A binder for this nucleotidyltransferase domain-containing protein from the DPANN group faces a largely helical surface on which hydrophobic and charged side chains lie close together. It must cover the former without burying the latter unpaired. All structures and outcomes here were computed, and none was tested experimentally.

Target sequence: MKLEEIKNKLNIVKKDKRVIAVLIFGSYARKEYFRDIDICLMLDKEYSLKEMTAIAIKYSGELPDIFDIKIFQKLPVYIRKKILEEGQVLFCKNEDVLYEIANQTLKEFEFYKKIYYTYLDAVAHEK

Starting nanobody (VHH): QVQLVEYGGGSVQAGGYLRLSCVASGSLSSFGRVGWYRQAPGKERELVASIIFGILTRYADSVKGRFTISRDNAKNTVYLQMNSLKPEDTAVYYCAATQSGSNSMDYWGQGTQVTVSS

In silico complex, binder last:
């Protein structure tokens, strides 16, 4: 499936006011072998877990089965960082909101990384 | 300590192109946000382009569509491709990097001169 066809099939998502951007990531974005096309929906704000799950279920049912639908705000910070590094923006309704979400992800990831390296250092000194 | 060094500055005719490189002495992947700034004589330093992680870019309006920022973490290098250069692009160009989500930058290069003649 070509990128333009993917964008066309995702036009239904553009009508959803909650969705600020759509990204493609994973093996398709890395130009590797893939069985599924990983699609990330970035919401304009963080909604409740129940609401975000409902959005993912809605679009999983409405879009072709080859699409694996993820909600950006539901993902662990490590995965969100990976999407922002390797993904491709298919469309974006507001670049400023997208940029601020990326800044927040950067802040969260740097905090997570600091805690992780502190843990590794502590384990190394206990021997 | 991380040091940033800019390369690729010089003189070029209007309509021309240049590619700036910024090489980091440490791991560039440690910095979530990297950017290019410029300062013309008598003006304040301004953001030209920034990149967060690998795909999220922002450009000054005056350079949109002409300049492209990219980063190659494997080479510890950030690039600024400058096309369709104008005399108004004449400035000292600085590379900067930070780990934080704030607007401030922690590390700065020494700068490289870009001069665009009519």
């Amino acid at each position: 499936m070509k990128l333009e066809e993917i964008k066309n099939k995702l036009n239904i998502v553009k009508k959803d006011k909650r969705v600020i951007a759509v990204l493609i990531f994973g093996s398709y974005a890395r130009k590797e072998y893939f069985r599924d096309i990983d699609i990330c929906l970035m919401l304009d704000k963080e909604y409740s877990l129940k609401e975000m799950t409902a959005i993912a279920i809605k679009y999983s049912g409405e879009l072709p089965d080859i699409f694996d639908i993820k909600i950006f705000q539901k993902l662990p910070v490590y995965i969100r960082k990976k999407i922002l590094e390797e993904g491709q923006v298919l469309f974006c309704k507001n670049e400023d909101v997208l940029y601020e979400i990326a800044n927040q992800t950067l802040k969260e990831f740097e905090f997570y990384k600091k805690i992780y390296y502190t843990y590794l250092d502590a384990v190394a000194h206990e021997k | 300590q991380v040091q940033l060094v800019e390369y690729g500055g010089g003189s070029v005719q209007a309509g021309g192109y240049l590619r700036l490189s910024c090489v980091a002495s440490g791991s560039l992947s440690s910095f979530g946000r990297v950017g290019w700034y410029r300062q013309a004589p008598g003006k304040e330093r301004e953001l030209v382009a920034s990149i967060i992680f690998g795909i999220l870019t922002r450009y000054a309006d005056s350079v949109k569509g002409r300049f492209t920022i990219s980063r190659d973490n494997a080479k510890n290098t950030v690039y600024l491709q400058m096309n369709s250069l104008k005399p108004e692009d004449t400035a000292v160009y600085y590379c900067a990097a930070t780990q934080s989500g704030s607007n401030s930058m922690d590390y700065w290069g020494q700068g490289t001169q870009v001069t665009v003649s009519s």

Residues are numbered sequentially along each chain, not by an antibody scheme, and belong to the binder unless assigned to the target.

## Variant 1

S30->L and R33->T altered CDR1 of the starting design, which had no reliable pose from which to read contacts. The pair was predicted to be neutral for binding. The variant also lacked a reliable pose and was set aside.

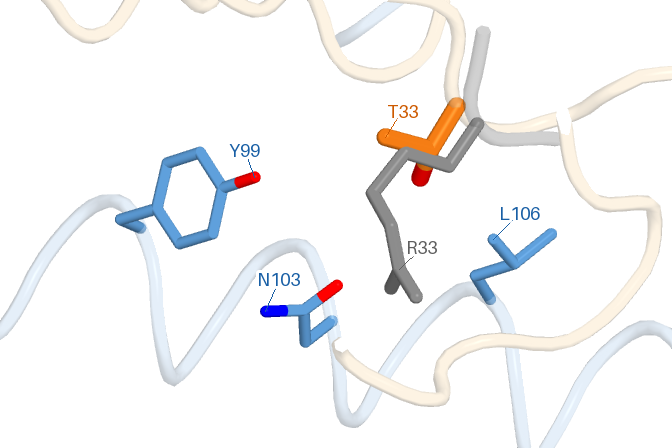
R33->T near target Y99, N103 and L106, with the old side chain gray, the new one orange and target residues blue. Throughout, dashed lines are the polar contacts of just the one model drawn; the text goes by what most predictions agree on, which may be fewer bonds.

## Variant 2

Q99->L replaced a polar CDR3 residue that had no assignable contacts. Predicted affinity was preserved. The added hydrophobicity brought no defined binding mode, and glutamine stayed.

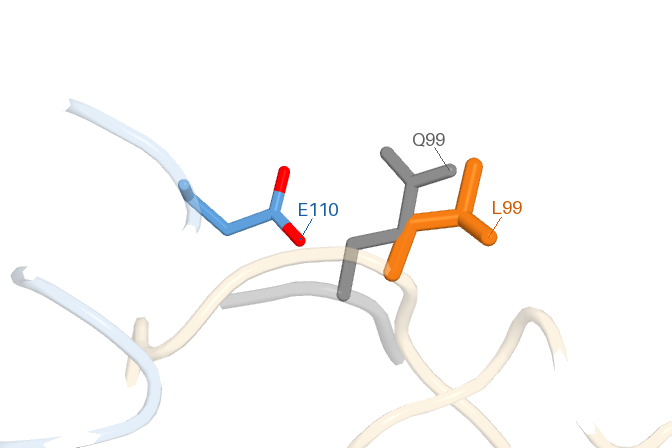
Q99->L with target E110.

## Variant 3

S50->M lengthened a CDR2 side chain, again without known partners. This left predicted binding about as it was. Placement remained uncertain, and serine was retained.

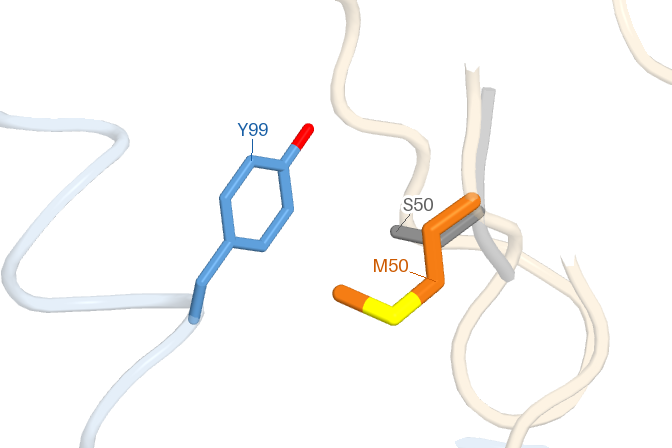
S50->M with target Y99.

## Variant 4

I55->V shortened another CDR2 residue in the same unplaced binder. Modelled binding held steady. No dependable pose emerged, so the starting sequence remained the best design so far.

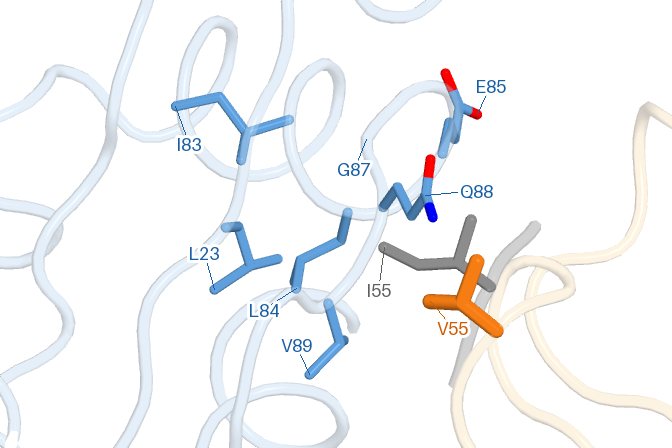
I55->V near target L84, E85, Q88 and V89.

## Variant 5

F53->L, G54->E and R58->G changed CDR2 residues whose contacts were likewise undefined. The combination was predicted to destabilize binding and was dropped. It made the loop more negative, but without a trustworthy pose on either side, the cause was unclear.

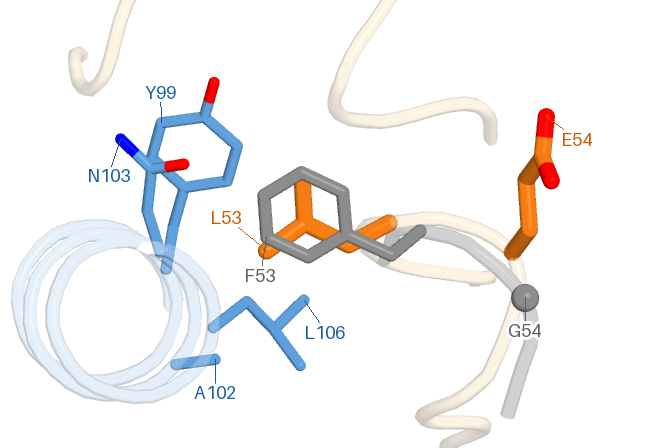
F53->L and G54->E near target Y99, A102, N103 and L106, with the old binder laid onto the new pose.

## Variant 6

R33->K exchanged one basic CDR1 residue, still without assigned contacts, for another. Predicted affinity climbed, and this became the best design so far. The binder now adopted a credible pose, with K33 hydrogen-bonded to target N103. Lysine's compact amine may fit there better than arginine's broad guanidinium, while the threonine tried earlier may have been too short to reach.

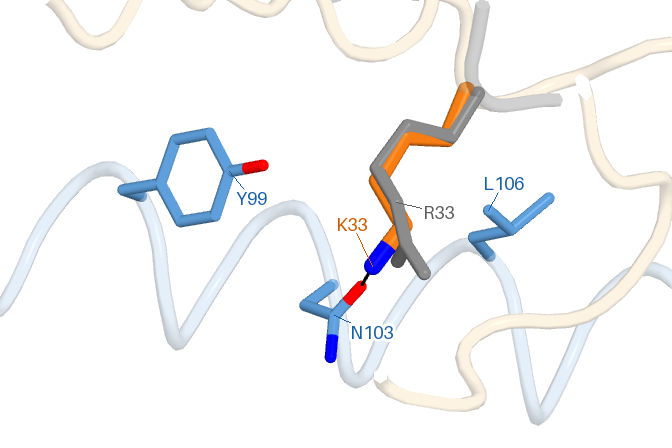
R33->K near target Y99, N103 and L106.

## Variant 7

G32->A changed a CDR1 residue that grazed target L106, and I52->N a CDR2 residue that rested against target Y99, A102 and N103. Together they greatly weakened predicted binding and were discarded. The pose became unreliable. A polar amide in a largely hydrophobic contact was a plausible cause, although neither substitution was tested alone.

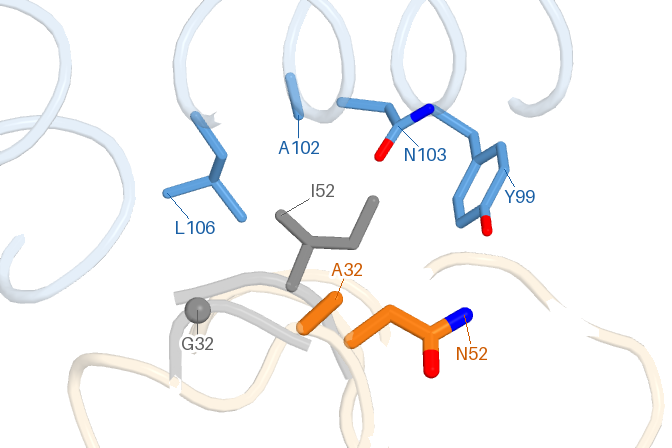
I52->N and G32->A near target Y99, A102, N103 and L106.

## Variant 8

G32->I and G54->R replaced glycines that lightly touched the target, the first at L106 and the second, in CDR2, at L84 and E85. Modelled binding improved, and both were carried forward. I32 packed against target L106, while R54 hydrogen-bonded to the backbone of target E86 and G87. Either new side chain could have helped by reaching surface that glycine could not.

Neighboring contacts also shifted. I55 moved from target L84 to V89, and I52 and L56 lost target A102. R58 gained a hydrogen bond to the backbone of target D96, with which framework K64 formed a salt bridge.

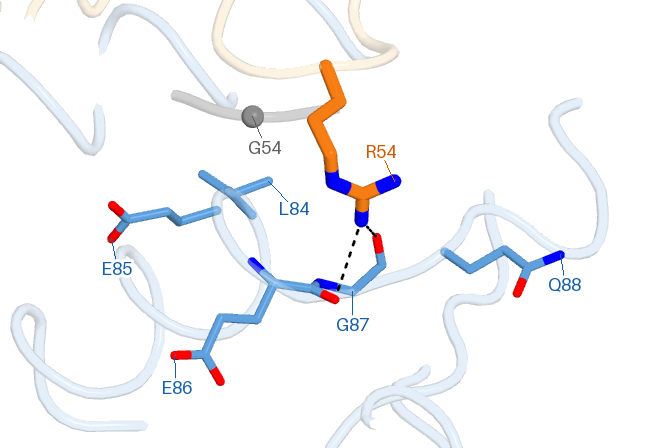
G54->R near target L84, E85, E86 and G87.

## Variant 9

N103->D altered a binder CDR3 residue that only brushed target N103 and K107. The substitution was predicted to stabilize binding and was kept. D103 hydrogen-bonded to target N103 and formed a salt bridge with target K107. A charge complementary to the lysine, added with almost no change in size, probably explained the gain.

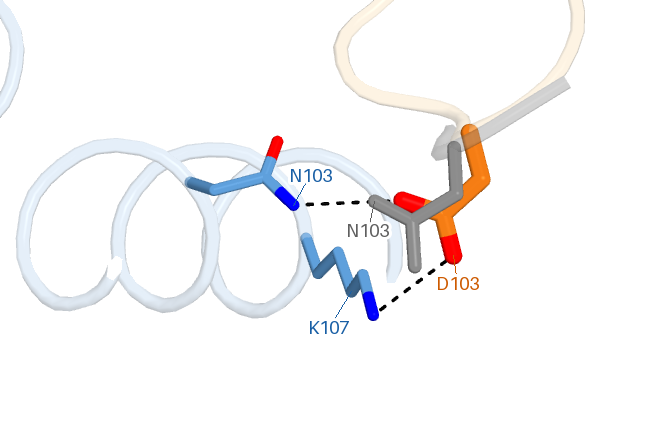
Binder N103->D with target N103 and K107.

## Variant 10

R54->H replaced the arginine bonded to the backbone of target E86 and G87. Predicted affinity was essentially unchanged, and arginine stayed. Histidine kept only the bond to target G87, while D103 gained packing against target K107 and F53 lost it against target K81. Hydrogen bonding to the backbone may have mattered more here than a full positive charge.

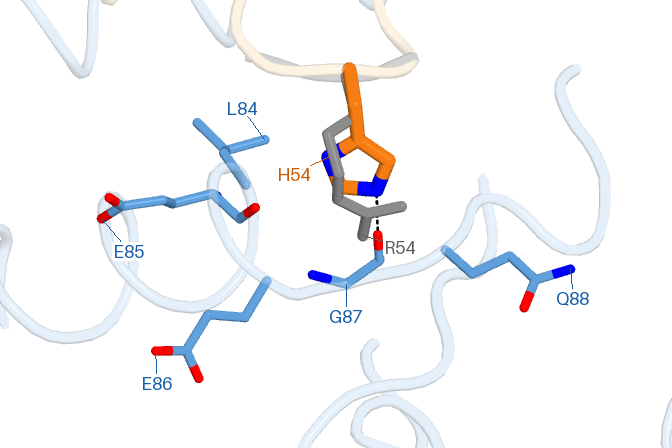
R54->H near target E85, E86, G87 and Q88.

## Variant 11

F53->K replaced a CDR2 ring that lay against target K81, L84, E85 and L106. This sharply weakened predicted binding and was not retained. No dependable pose remained. A positive charge beside the target's lysine and leucines was probably unfavorable, despite the nearby glutamate.

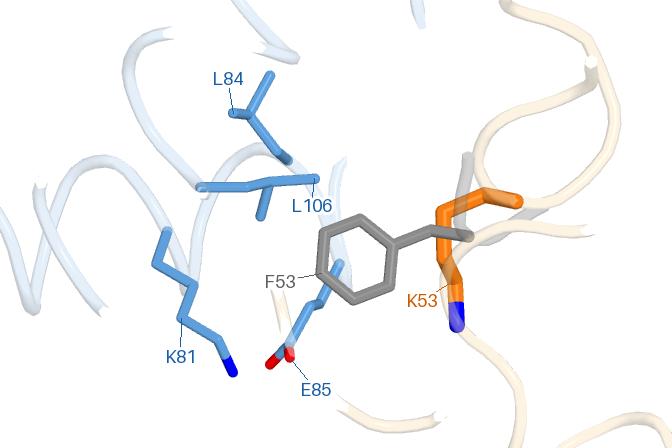
F53->K with target K81, L84, E85 and L106.

## Variant 12

R58->I changed a residue that, in the best design so far, packed against target Y99 and formed a salt bridge with target E100. Modelled binding declined steeply, so arginine was kept. The binder could no longer be placed with confidence. A short, branched hydrocarbon presumably could not match arginine's ability to lie along a ring while presenting a charge to nearby acids.

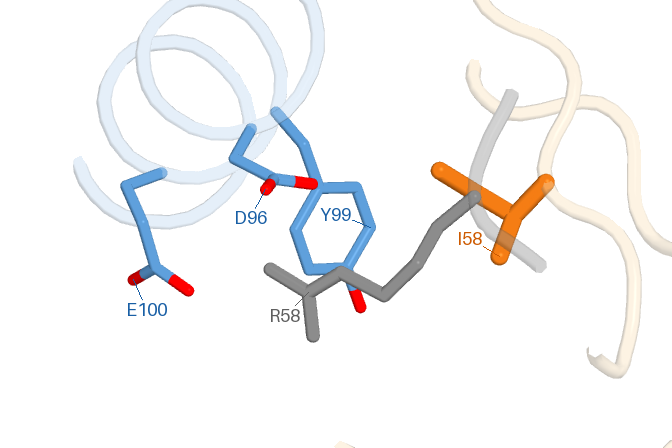
R58->I with target D96, Y99 and E100.

## Variant 13

L56->I moved the branch point of a CDR2 side chain in contact with target L84 and L98. The change was predicted to stabilize binding and was adopted. I56 kept both partners and added target Y99 and A102, while I52 regained target A102 and D103 packed against target K107. Because the two residues are isomers, better shape complementarity was the likely reason.

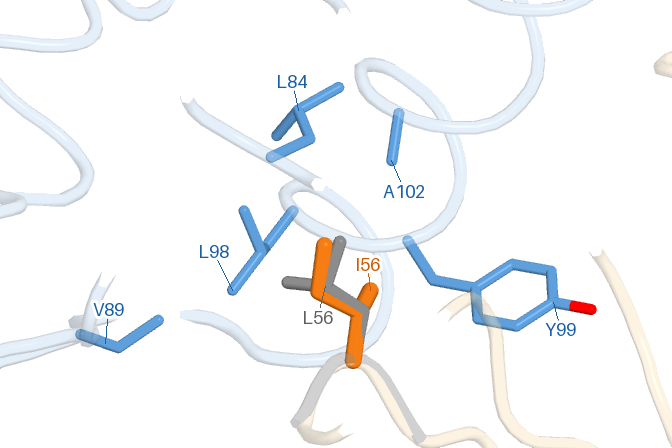
L56->I near target L84, L98, Y99 and A102.

## Variant 14

R58->S and S102->R were made together. R58 at this stage only packed against target Y99, and S102, in CDR3, skimmed target E110. Predicted affinity slipped, and neither was kept. S58 still contacted target Y99, R102 made no salt bridge with target E110, and D103 lost its packing against target K107. The result was consistent with a preference for arginine at position 58, but did not isolate it.

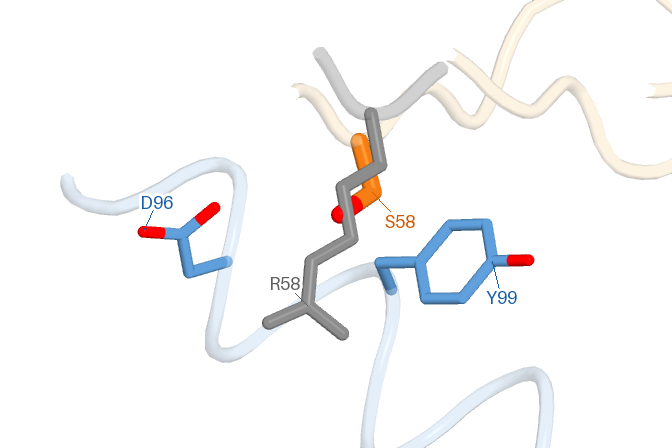
R58->S with target D96 and Y99.

## Variant 15

F53->G, I55->G and Q99->D were combined. F53 had packed against target K81, L84, E85 and L106, and I55 against target Q88 and V89, while Q99 had no persistent partner. The set strengthened predicted binding and was carried forward.

G53 only grazed target L84 and E85, and neither G55 nor D99 made a lasting contact. I32 gained packing against target E85, R54 gained it against target E86, and R58 regained its salt bridge with target E100. R54 lost its bond to the backbone of target G87, and I56 left target L84. These contacts did not clearly explain the gain, though the glycines may have let CDR2 settle differently. The ring at position 53 was dispensable in this setting, suggesting that the earlier penalty came from introducing lysine.

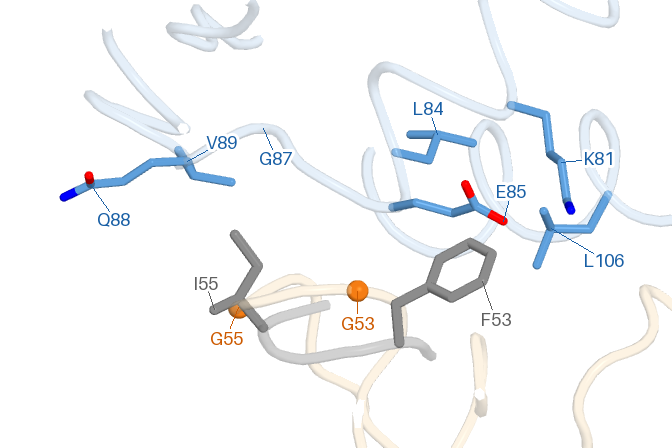
F53->G and I55->G near target K81, L84, E85, Q88, V89 and L106.

## Variant 16

S50->M, I52->F and R54->D all altered CDR2. S50 had hydrogen-bonded to and packed against target Y99, and I52 had contacted target Y99, A102, N103 and L106. R54 had packed against target E86 and bonded to the backbone of target A29 and E86. Modelled binding declined severely, and the set was dropped. The pose was no longer reliable. Crowding around target Y99, a lost hydroxyl or an acid facing the target's glutamates could each have contributed.

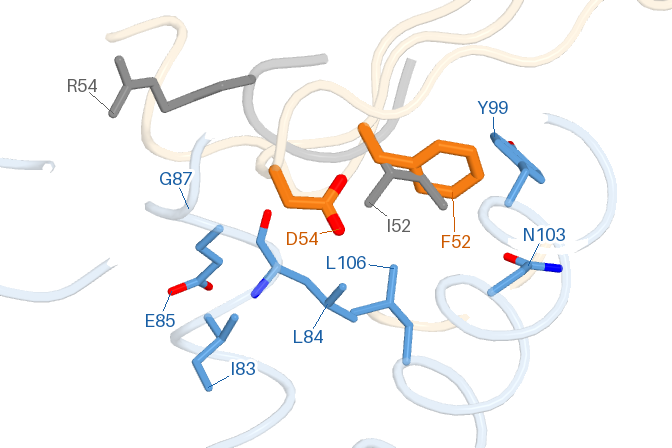
R54->D and I52->F near target L84, E85, Y99, N103 and L106, with the variant laid onto the earlier design's pose.

## Final design and target preferences

Variant 15 was the best overall, with a confidently modelled interface and far better predicted binding than the start. It carried G32->I, R33->K, F53->G, G54->R, I55->G, L56->I, Q99->D and N103->D.

Final sequence: QVQLVEYGGGSVQAGGYLRLSCVASGSLSSFIKVGWYRQAPGKERELVASIIGRGITRYADSVKGRFTISRDNAKNTVYLQMNSLKPEDTAVYYCAATDSGSDSMDYWGQGTQVTVSS

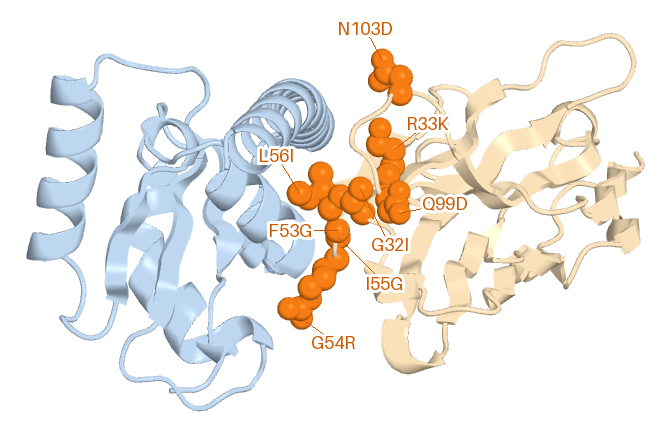
The final complex, with the target pale blue, the binder pale orange and side chains that differ from the start as orange spheres.

The predictions favored branched hydrophobic side chains at binder positions 32, 52 and 56, covering target L98, Y99, A102 and L106, with a small hydroxyl at 50 bonded to target Y99. Around this core, they favored lysine at 33 for target N103, aspartate at 103 for target N103 and K107, and arginine at 58 for target Y99 and E100. Position 54 suited a side chain able to hydrogen-bond to the target backbone, either arginine or histidine. K64 paired with target D96, and the G101 backbone bonded to target E110, though neither position was varied. Glycines at 53 and 55 were favored as a set with D99.

The clearest things to avoid were lysine at 53 and isoleucine at 58. Acids at 54, asparagine or phenylalanine at 52, and glycine or serine at 58 were also disfavored by the predictions, but only in combination with other substitutions.